# Substitutions in a nanobody against a Leptospira protein

The target is the oligopeptidase A N-terminal domain-containing protein from Leptospira.

Target sequence, possibly a single domain: MLPEFKTDDPEGTKNSILKKIKKIREELPILLGKKERTYDRVIRPLNDLVQEMQIEFTVLAHLNSVKNSEQIQALYTEVLPEITAFYSDLGQNEELNLVYQEILKNENDT

Starting nanobody (VHH), numbered sequentially rather than by an antibody scheme: QVQLVESGGGLVQAGGSLRLSCAASGSIANAELVGWYRQAPGKQRELVAAIIFEIGTYYADSVKGRFTLSRDNAKNTVYLQMNSLKPEDTAVYYCNVFLGGPYWGQGTQVTVSS

Structure prediction before any mutation:
Amino acid sequence: MLPEFKTDDPEGTKNSILKKIKKIREELPILLGKKERTYDRVIRPLNDLVQEMQIEFTVLAHLNSVKNSEQIQALYTEVLPEITAFYSDLGQNEELNLVYQEILKNENDT
Amino acid sequence: QVQLVESGGGLVQAGGSLRLSCAASGSIANAELVGWYRQAPGKQRELVAAIIFEIGTYYADSVKGRFTLSRDNAKNTVYLQMNSLKPEDTAVYYCNVFLGGPYWGQGTQVTVSS
């Protein structure tokens, strides 16, 4: 069953996105602390969590592009920097980069 | 896996313009983030501009109105048009693509003289 998005509750959508970002930030060190750091144990669970947040942001961004209300624009302007900061933090996370490199190294050795 | 090659950096007078390019070796159409970071000496790397989930566009407050991010999916290339450059824009600029994981270019130096 696909989740339904409430296009009539943009404030709730913003709050849900921010809550998911917080959850992902809390889960990331747990994922990175696993003994075997394979794609399926680290990267796939991380990507699944991120995808849940992505879907909600897509709805908010779409509403911002077609409805152009001051309320929706303000919410989008508030959320976009938080998502961007989240991805900036992921991209610069040294331990996550090492996990990815370990996965690629193992594939090249096979 | 994706390799990124930046070009277009250099020395420019304040008020001038530069256009940075980042060519990817494969498709970046589904990337979660495609963008440019910069790192000035003694400072942390900061996000300058990004396309988020193919639909959101972010600019740092310090560059809004002066920098324009664009992409050409057919060429797997990302561009950063930098206008009205200031000495404080001096930094190494890095292309970044987050596509199931982070990919970084080697960086290109931009130097803005007063």

All structures and effects described here are a model's predictions, plausible but untested by experiment.

## Trial 1: Phe53→Ile + Tyr58→Asp

What happens when the binder's CDR2 loop trades two aromatic residues for isoleucine and aspartate?

Prediction: The variant is a poorer predicted binder, so the starting design remains the template, the design on which substitutions are made. Originally, Phe53 rests against target Gln54, Phe57 and Tyr87, and Tyr58 against target Thr84. The variant cannot be placed reliably, and either substitution could be responsible.

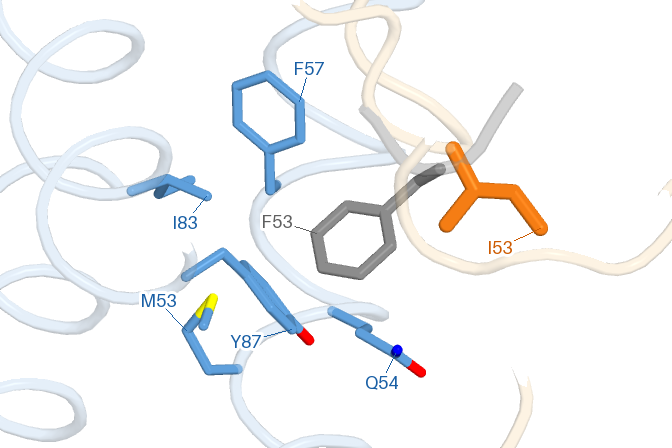
Phe53→Ile overlaid on the earlier pose, with the old side chain gray, the new one orange, and target residues including Gln54, Phe57 and Tyr87 blue. Here and below, any dashes link polar atoms that lie close in one sampled model; the text goes by what most predictions agree on, which may be fewer bonds.

## Trial 2: Leu33→Phe + Gly100→Ser

How does the binder fare with a ring in CDR1 and a serine in CDR3?

Prediction: It is predicted to bind better, and both substitutions enter the template. Phe33 meets target Tyr87 as leucine does, perhaps with a more favorable ring-to-ring fit. Binder residue 100 only grazes target Ile43, Asn47 and Tyr100 in either form, while binder Pro102 shifts from target Gly91 to Asn97. Neither substitution can claim the gain alone.

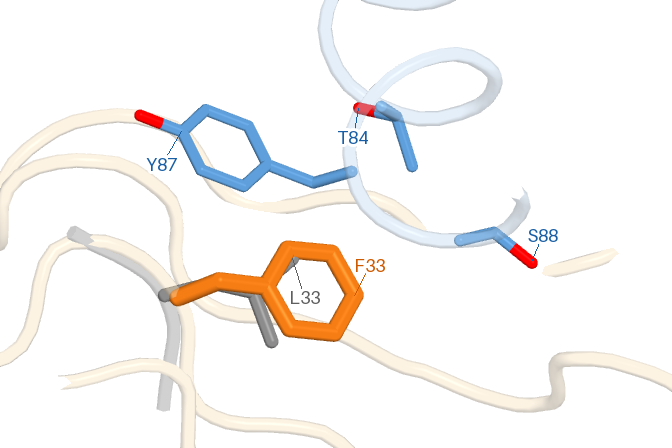
Leu33→Phe beside target Thr84, Tyr87 and Ser88.

## Trial 3: Phe33→Tyr

What does a hydroxyl on that CDR1 ring do?

Prediction: Predicted binding is about the same, and the template keeps Phe33. Both rings lie against target Tyr87, and the hydroxyl makes no hydrogen bond to the target, suggesting that the ring is the useful part.

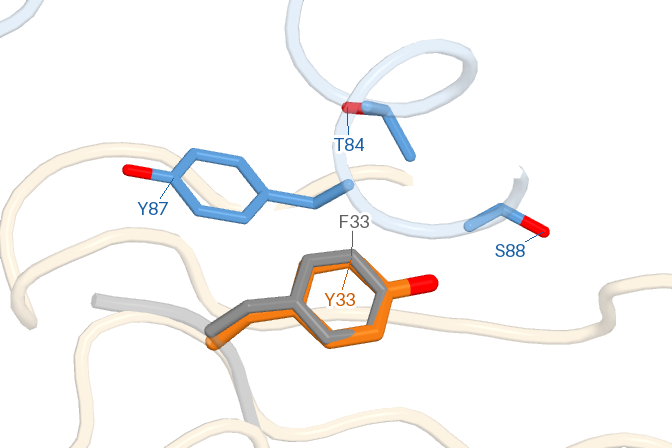
Phe33→Tyr beside target Thr84, Tyr87 and Ser88.

## Trial 4: Ile52→Ser

How does a small polar residue suit this CDR2 position?

Prediction: Serine is predicted to weaken binding and is dropped. Isoleucine lightly touches target Leu80, Ile83, Thr84 and Tyr87, whereas serine brushes the same patch without reaching Tyr87. This largely hydrophobic surface probably prefers a nonpolar partner, and new backbone hydrogen bonds elsewhere do not compensate.

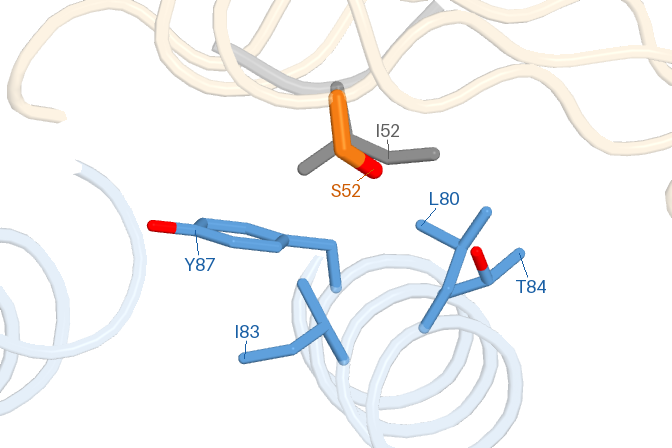
Ile52→Ser with target Leu80, Ile83, Thr84 and Tyr87.

## Trial 5: Ile52→Val + Tyr103→Glu

What about valine there, together with glutamate in CDR3?

Prediction: The pair comes out ahead in the prediction and joins the template. Although smaller, Val52 turns isoleucine's glancing contacts into packing against target Leu80, Ile83 and Tyr87. Glu103 preserves the tyrosine's hydrogen bond and packing with target Tyr100. Binder Glu32 also gains a hydrogen bond to target Tyr87, and Phe33 reaches target Thr84. A closer overall fit may explain the joint gain.

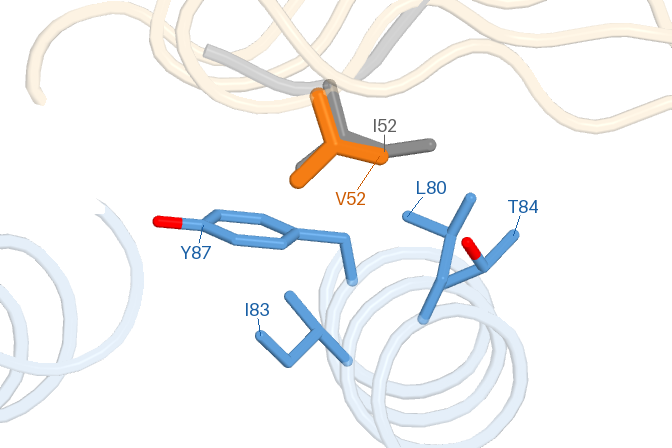
Ile52→Val with target Leu80, Ile83, Thr84 and Tyr87.

## Trial 6: Ser100→Gly + Pro102→Gly

How does CDR3 respond to two more glycines?

Prediction: The variant is predicted to bind far worse, and the template stands. There, Ser100 now makes a backbone hydrogen bond to target Asn47, and Pro102 nestles against target Leu96, Asn97 and Tyr100. The glycines retain only faint contact, possibly because the loop becomes too flexible to hold its shape.

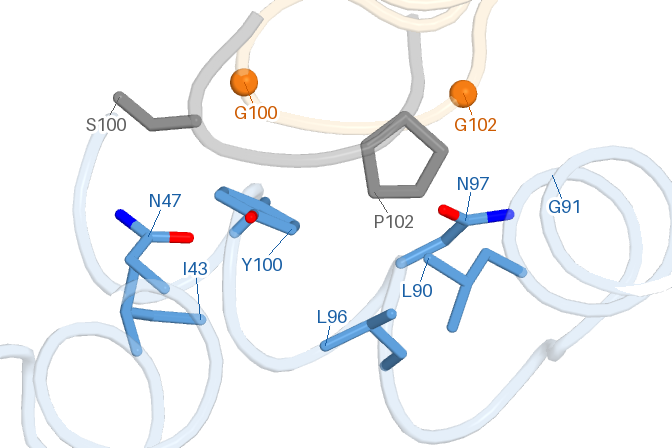
Ser100→Gly + Pro102→Gly near target Asn47, Leu96, Asn97 and Tyr100.

## Trial 7: Val52→Leu + Tyr58→Asn

What follows from placing leucine and asparagine in CDR2?

Prediction: This design falls far behind in the prediction and is set aside. Leu52 keeps valine's contacts with target Ile83 and Tyr87 but exchanges Leu80 for Thr84, which binder residue 58 touches in both forms. Neighboring Phe53 loses target Met53 and Ile83, so the pair may disturb how the loop sits.

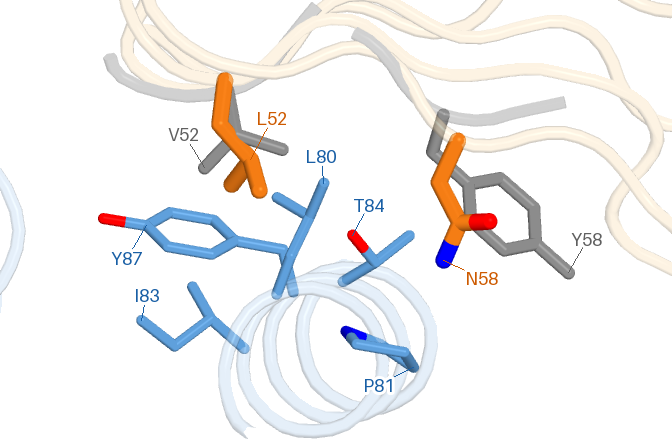
Val52→Leu + Tyr58→Asn near target Leu80, Ile83, Thr84 and Tyr87.

## Trial 8: Ser100→Gly + Gly101→Thr

What if CDR3's glycine moves back one place, with threonine following it?

Prediction: The result is a much poorer predicted binder, leaving the template unchanged. Thr101 presses on target Tyr100, which glycine only skims. However, the backbone hydrogen bond from binder residue 100 switches from target Asn47 to Tyr100, and Glu32 loses its bond to target Tyr87. The rearrangement may cost more than the new packing provides.

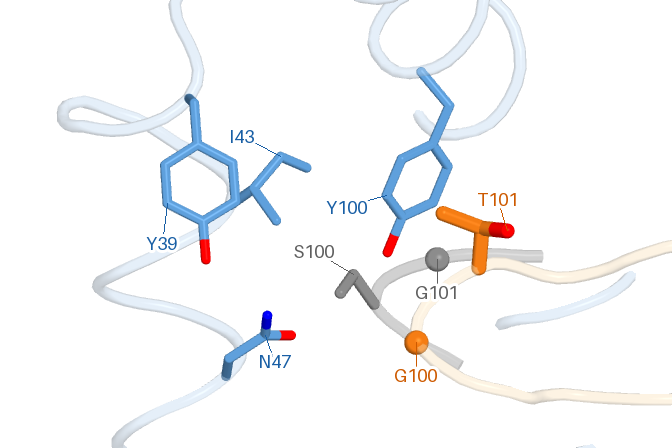
Ser100→Gly + Gly101→Thr with target Tyr39, Ile43, Asn47 and Tyr100.

## Trial 9: Ile55→Leu

What is the effect of moving a side-chain branch in CDR2?

Prediction: Leucine is predicted to weaken binding, so Ile55 stays. Both touch target Phe57 and Ala61, and leucine adds contact with target Thr58 and a backbone hydrogen bond to target Tyr76. Binder Phe53 loses target Ile83, but these mixed changes do not clearly explain the result.

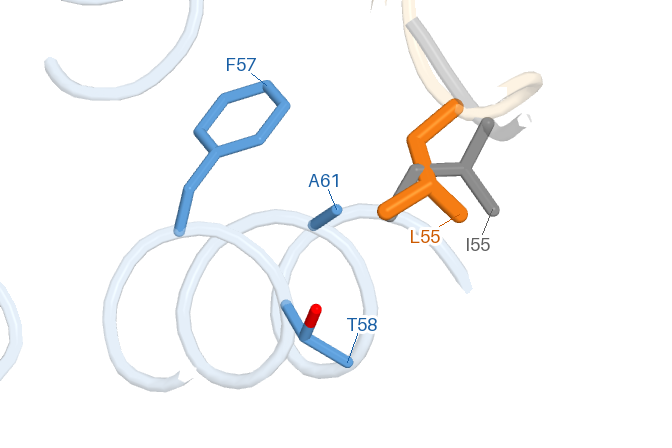
Ile55→Leu beside target Phe57, Thr58 and Ala61.

## Trial 10: Tyr58→Leu + Ser100→Gly

How does leucine in CDR2 combine with glycine in CDR3?

Prediction: The combination is predicted to bind far worse and is discarded. It alters both Tyr58, which contacts target Thr84, and Ser100, whose backbone bonds to target Asn47. No dependable bound arrangement emerges, so the new contacts are unknown.

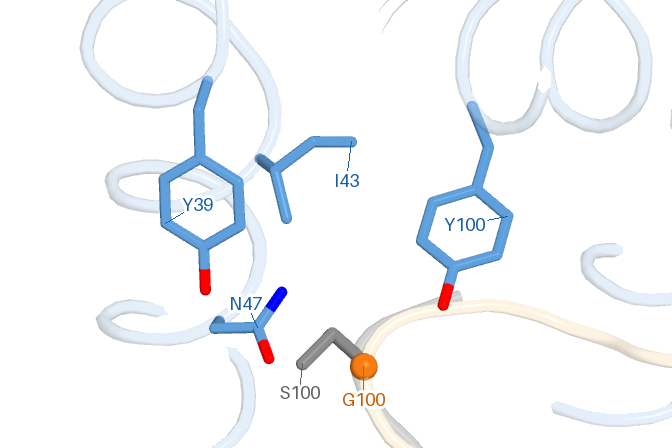
Ser100→Gly overlaid on the earlier pose, near target Tyr39, Ile43, Asn47 and Tyr100.

## Trial 11: Gly56→Tyr

What happens when a CDR2 glycine becomes a large aromatic residue?

Prediction: Tyr56 is predicted to strengthen binding and becomes part of the template. Glycine scarcely reaches target Tyr76 and Leu80, while tyrosine settles against Leu80. Covering that hydrophobic side chain plausibly outweighs the packing lost elsewhere, including Val52's own contact with Leu80.

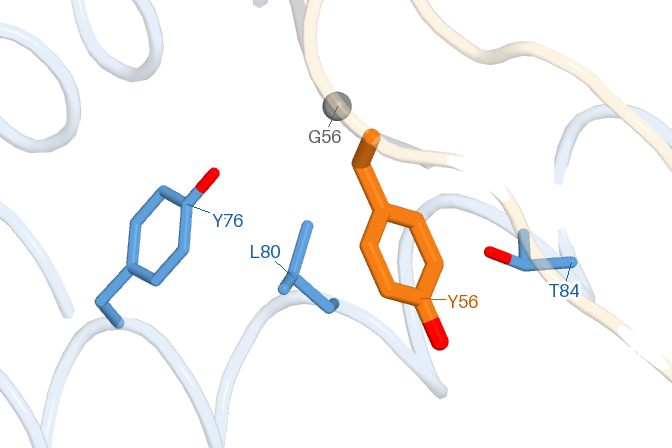
Gly56→Tyr with target Tyr76, Leu80 and Thr84.

## Trial 12: Phe53→Ile + Phe98→Leu

How do aliphatic side chains compare with phenylalanines in CDR2 and CDR3?

Prediction: They come out far behind in the prediction, and both rings stay. In the template, Phe53 lies among target Met53, Gln54, Phe57, Ile83 and Tyr87, while Phe98 meets target Tyr87 and Leu90. The smaller replacements may underfill these sites, though their placement is too uncertain to tell.

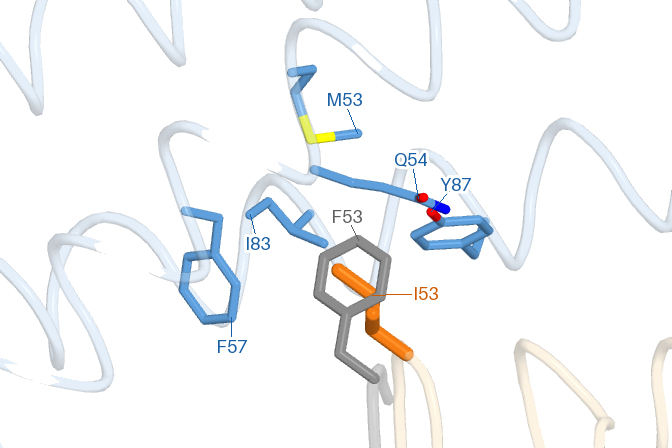
Phe53→Ile among target Met53, Gln54, Phe57, Ile83 and Tyr87.

## Trial 13: Phe33→Glu + Gly101→Ile

What do a charge in CDR1 and extra bulk in CDR3 bring?

Prediction: They make a far poorer predicted binder and are not kept. The template's Phe33 leans on target Tyr87, and Gly101 just brushes target Tyr100. The variant has no trustworthy pose. Glutamate may suit the aromatic surface poorly, or isoleucine may strain the loop.

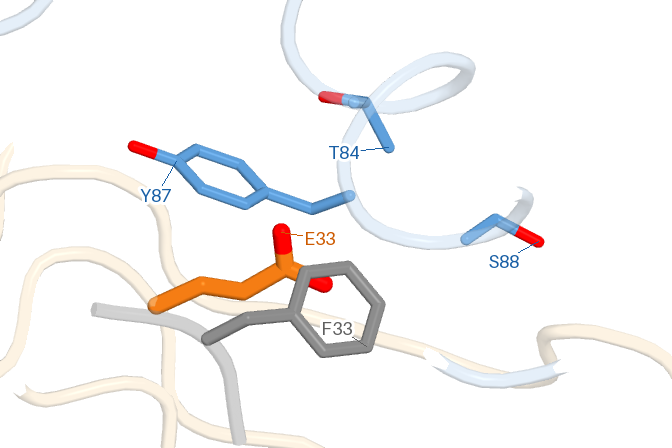
Phe33→Glu beside target Thr84, Tyr87 and Ser88.

## Trial 14: Tyr58→Phe + Phe98→Tyr

What if CDR2 gives up a hydroxyl and CDR3 acquires one?

Prediction: The exchange is predicted to weaken binding sharply, so the template holds. Phe58 still touches target Thr84, and Tyr98 keeps target Tyr87 and Leu90 while adding Val50. Elsewhere, Val52 loses target Tyr87 and Phe53 loses target Met53. A hydroxyl among nonpolar residues could be costly at position 98, but its effect cannot be separated from that of Phe58.

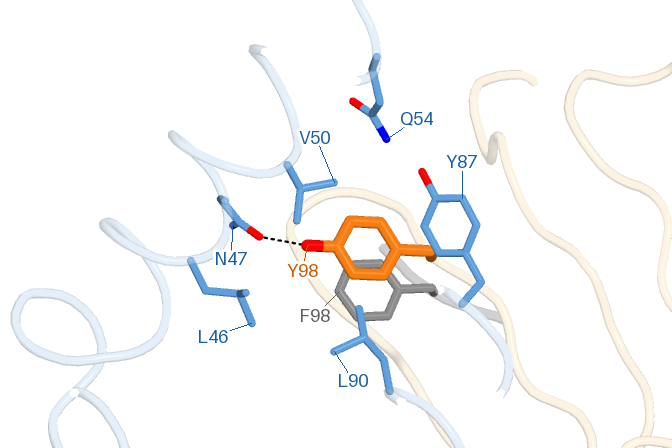
Phe98→Tyr near target Val50, Tyr87 and Leu90.

## Trial 15: Tyr56→Met + Phe98→Leu

How does the design fare with methionine in CDR2 and leucine in CDR3?

Prediction: It is predicted to bind much worse, and neither substitution is retained. The template's rings cover target Leu80 from position 56 and target Tyr87 and Leu90 from position 98. Losing those broad faces may matter, but the model offers no reliable complex to confirm it.

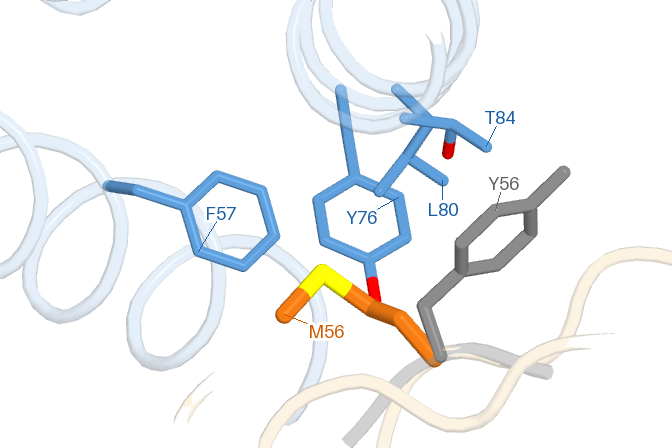
Tyr56→Met overlaid on the earlier pose, with target Phe57, Tyr76, Leu80 and Thr84.

## Trial 16: Phe53→Leu + Phe98→Ile

What about leucine in CDR2 and isoleucine in CDR3?

Prediction: This pairing lands far behind the template in the prediction and is dropped. Leu53 retains target Gln54, Phe57 and Tyr87 but misses Met53 and Ile83. Ile98 preserves contact with target Tyr87 and Leu90, while framework Trp104 loses its hydrogen bond to target Asn97. Hydrophobicity alone seems insufficient at one or both positions.

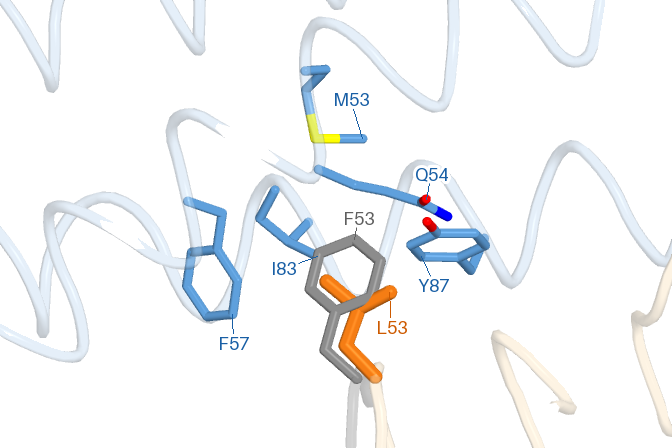
Phe53→Leu among target Met53, Gln54, Phe57, Ile83 and Tyr87.

## Trial 17: Phe53→Ile

What does this CDR2 substitution do by itself?

Prediction: It yields a far poorer predicted binder, so Phe53 remains. Isoleucine still reaches target Gln54, Phe57, Ile83 and Tyr87, but no longer Met53. With the change isolated, the loss belongs to this position. A flat ring probably fills the site and engages its aromatic neighbors better than a branched chain.

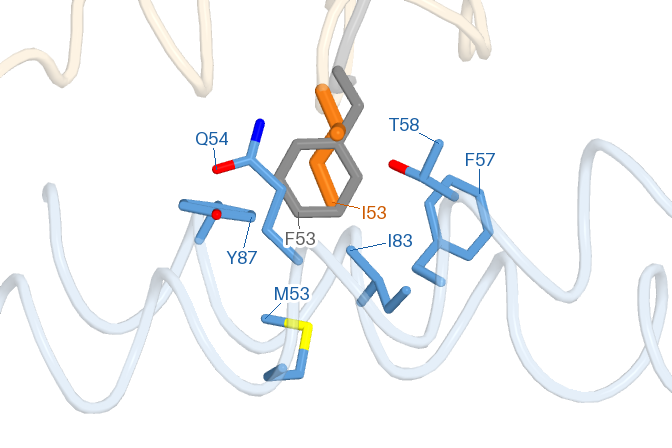
Phe53→Ile among target Met53, Gln54, Phe57, Ile83 and Tyr87.

## Trial 18: Pro102→Ala

How does alanine compare with the proline in CDR3?

Prediction: Alanine is predicted to weaken binding greatly, and the template keeps Pro102. Proline fits against target Leu96, Asn97 and Tyr100, whereas the alanine variant cannot be positioned with confidence. The proline ring may supply both packing and loop rigidity, consistent with the glycine variant in trial 6.

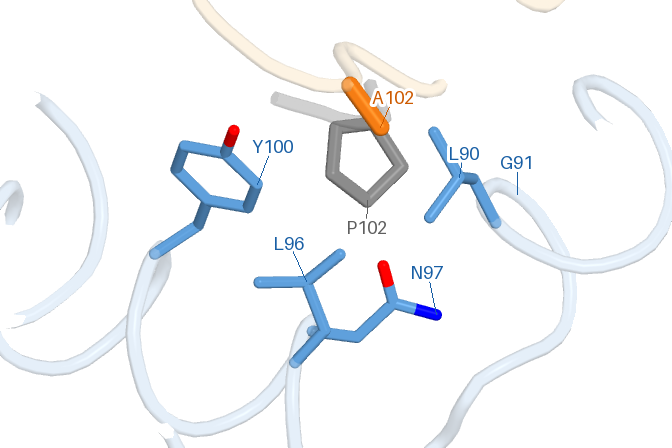
Pro102→Ala near target Leu96, Asn97 and Tyr100.

## The resulting design

The overall best is the template from trial 11, carrying Leu33→Phe + Ile52→Val + Gly56→Tyr + Gly100→Ser + Tyr103→Glu. It is a far better predicted binder than the starting nanobody, and its interface is modelled with confidence.

Final sequence: QVQLVESGGGLVQAGGSLRLSCAASGSIANAEFVGWYRQAPGKQRELVAAIVFEIYTYYADSVKGRFTLSRDNAKNTVYLQMNSLKPEDTAVYYCNVFLSGPEWGQGTQVTVSS

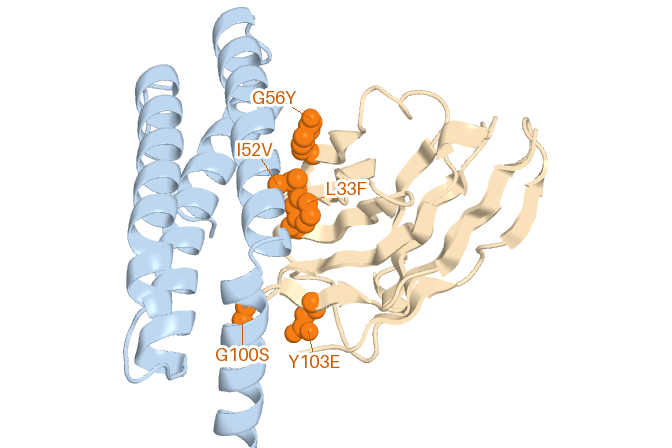
The whole final complex, with the target pale blue, the binder pale orange and the side chains that differ from the start as orange spheres.

## What this target wants from a binder

The predictions favor an aromatic cluster around target Tyr87. Binder Phe53 has the clearest support, reaching across to target Met53 and Phe57. Phenylalanine and tyrosine serve about equally at binder position 33, and Phe98 appears worth keeping, although it is only replaced in pairs. Nearby, the favored binder has a compact nonpolar Val52, Tyr56 over target Leu80, Tyr58 on target Thr84, and Glu32 hydrogen bonded to target Tyr87.

In CDR3, the predictions favor Pro102 against target Leu96, Asn97 and Tyr100. Ser100 and Glu103, supported only by paired substitutions, hydrogen bond to target Asn47 and Tyr100 respectively, the serine through its backbone. The framework adds hydrogen bonds from Tyr37 to target Ser88 and from Trp104 to target Gly91 and Asn97.

Single substitutions argue against serine at binder position 52, isoleucine at 53, leucine at 55 and alanine at 102. Every pair that restores Gly100 or replaces Tyr58, Phe98 or Gly101 is also predicted to bind worse. Even conservative swaps can be costly in these predictions, which suggests that side-chain shape matters here as well as hydrophobicity.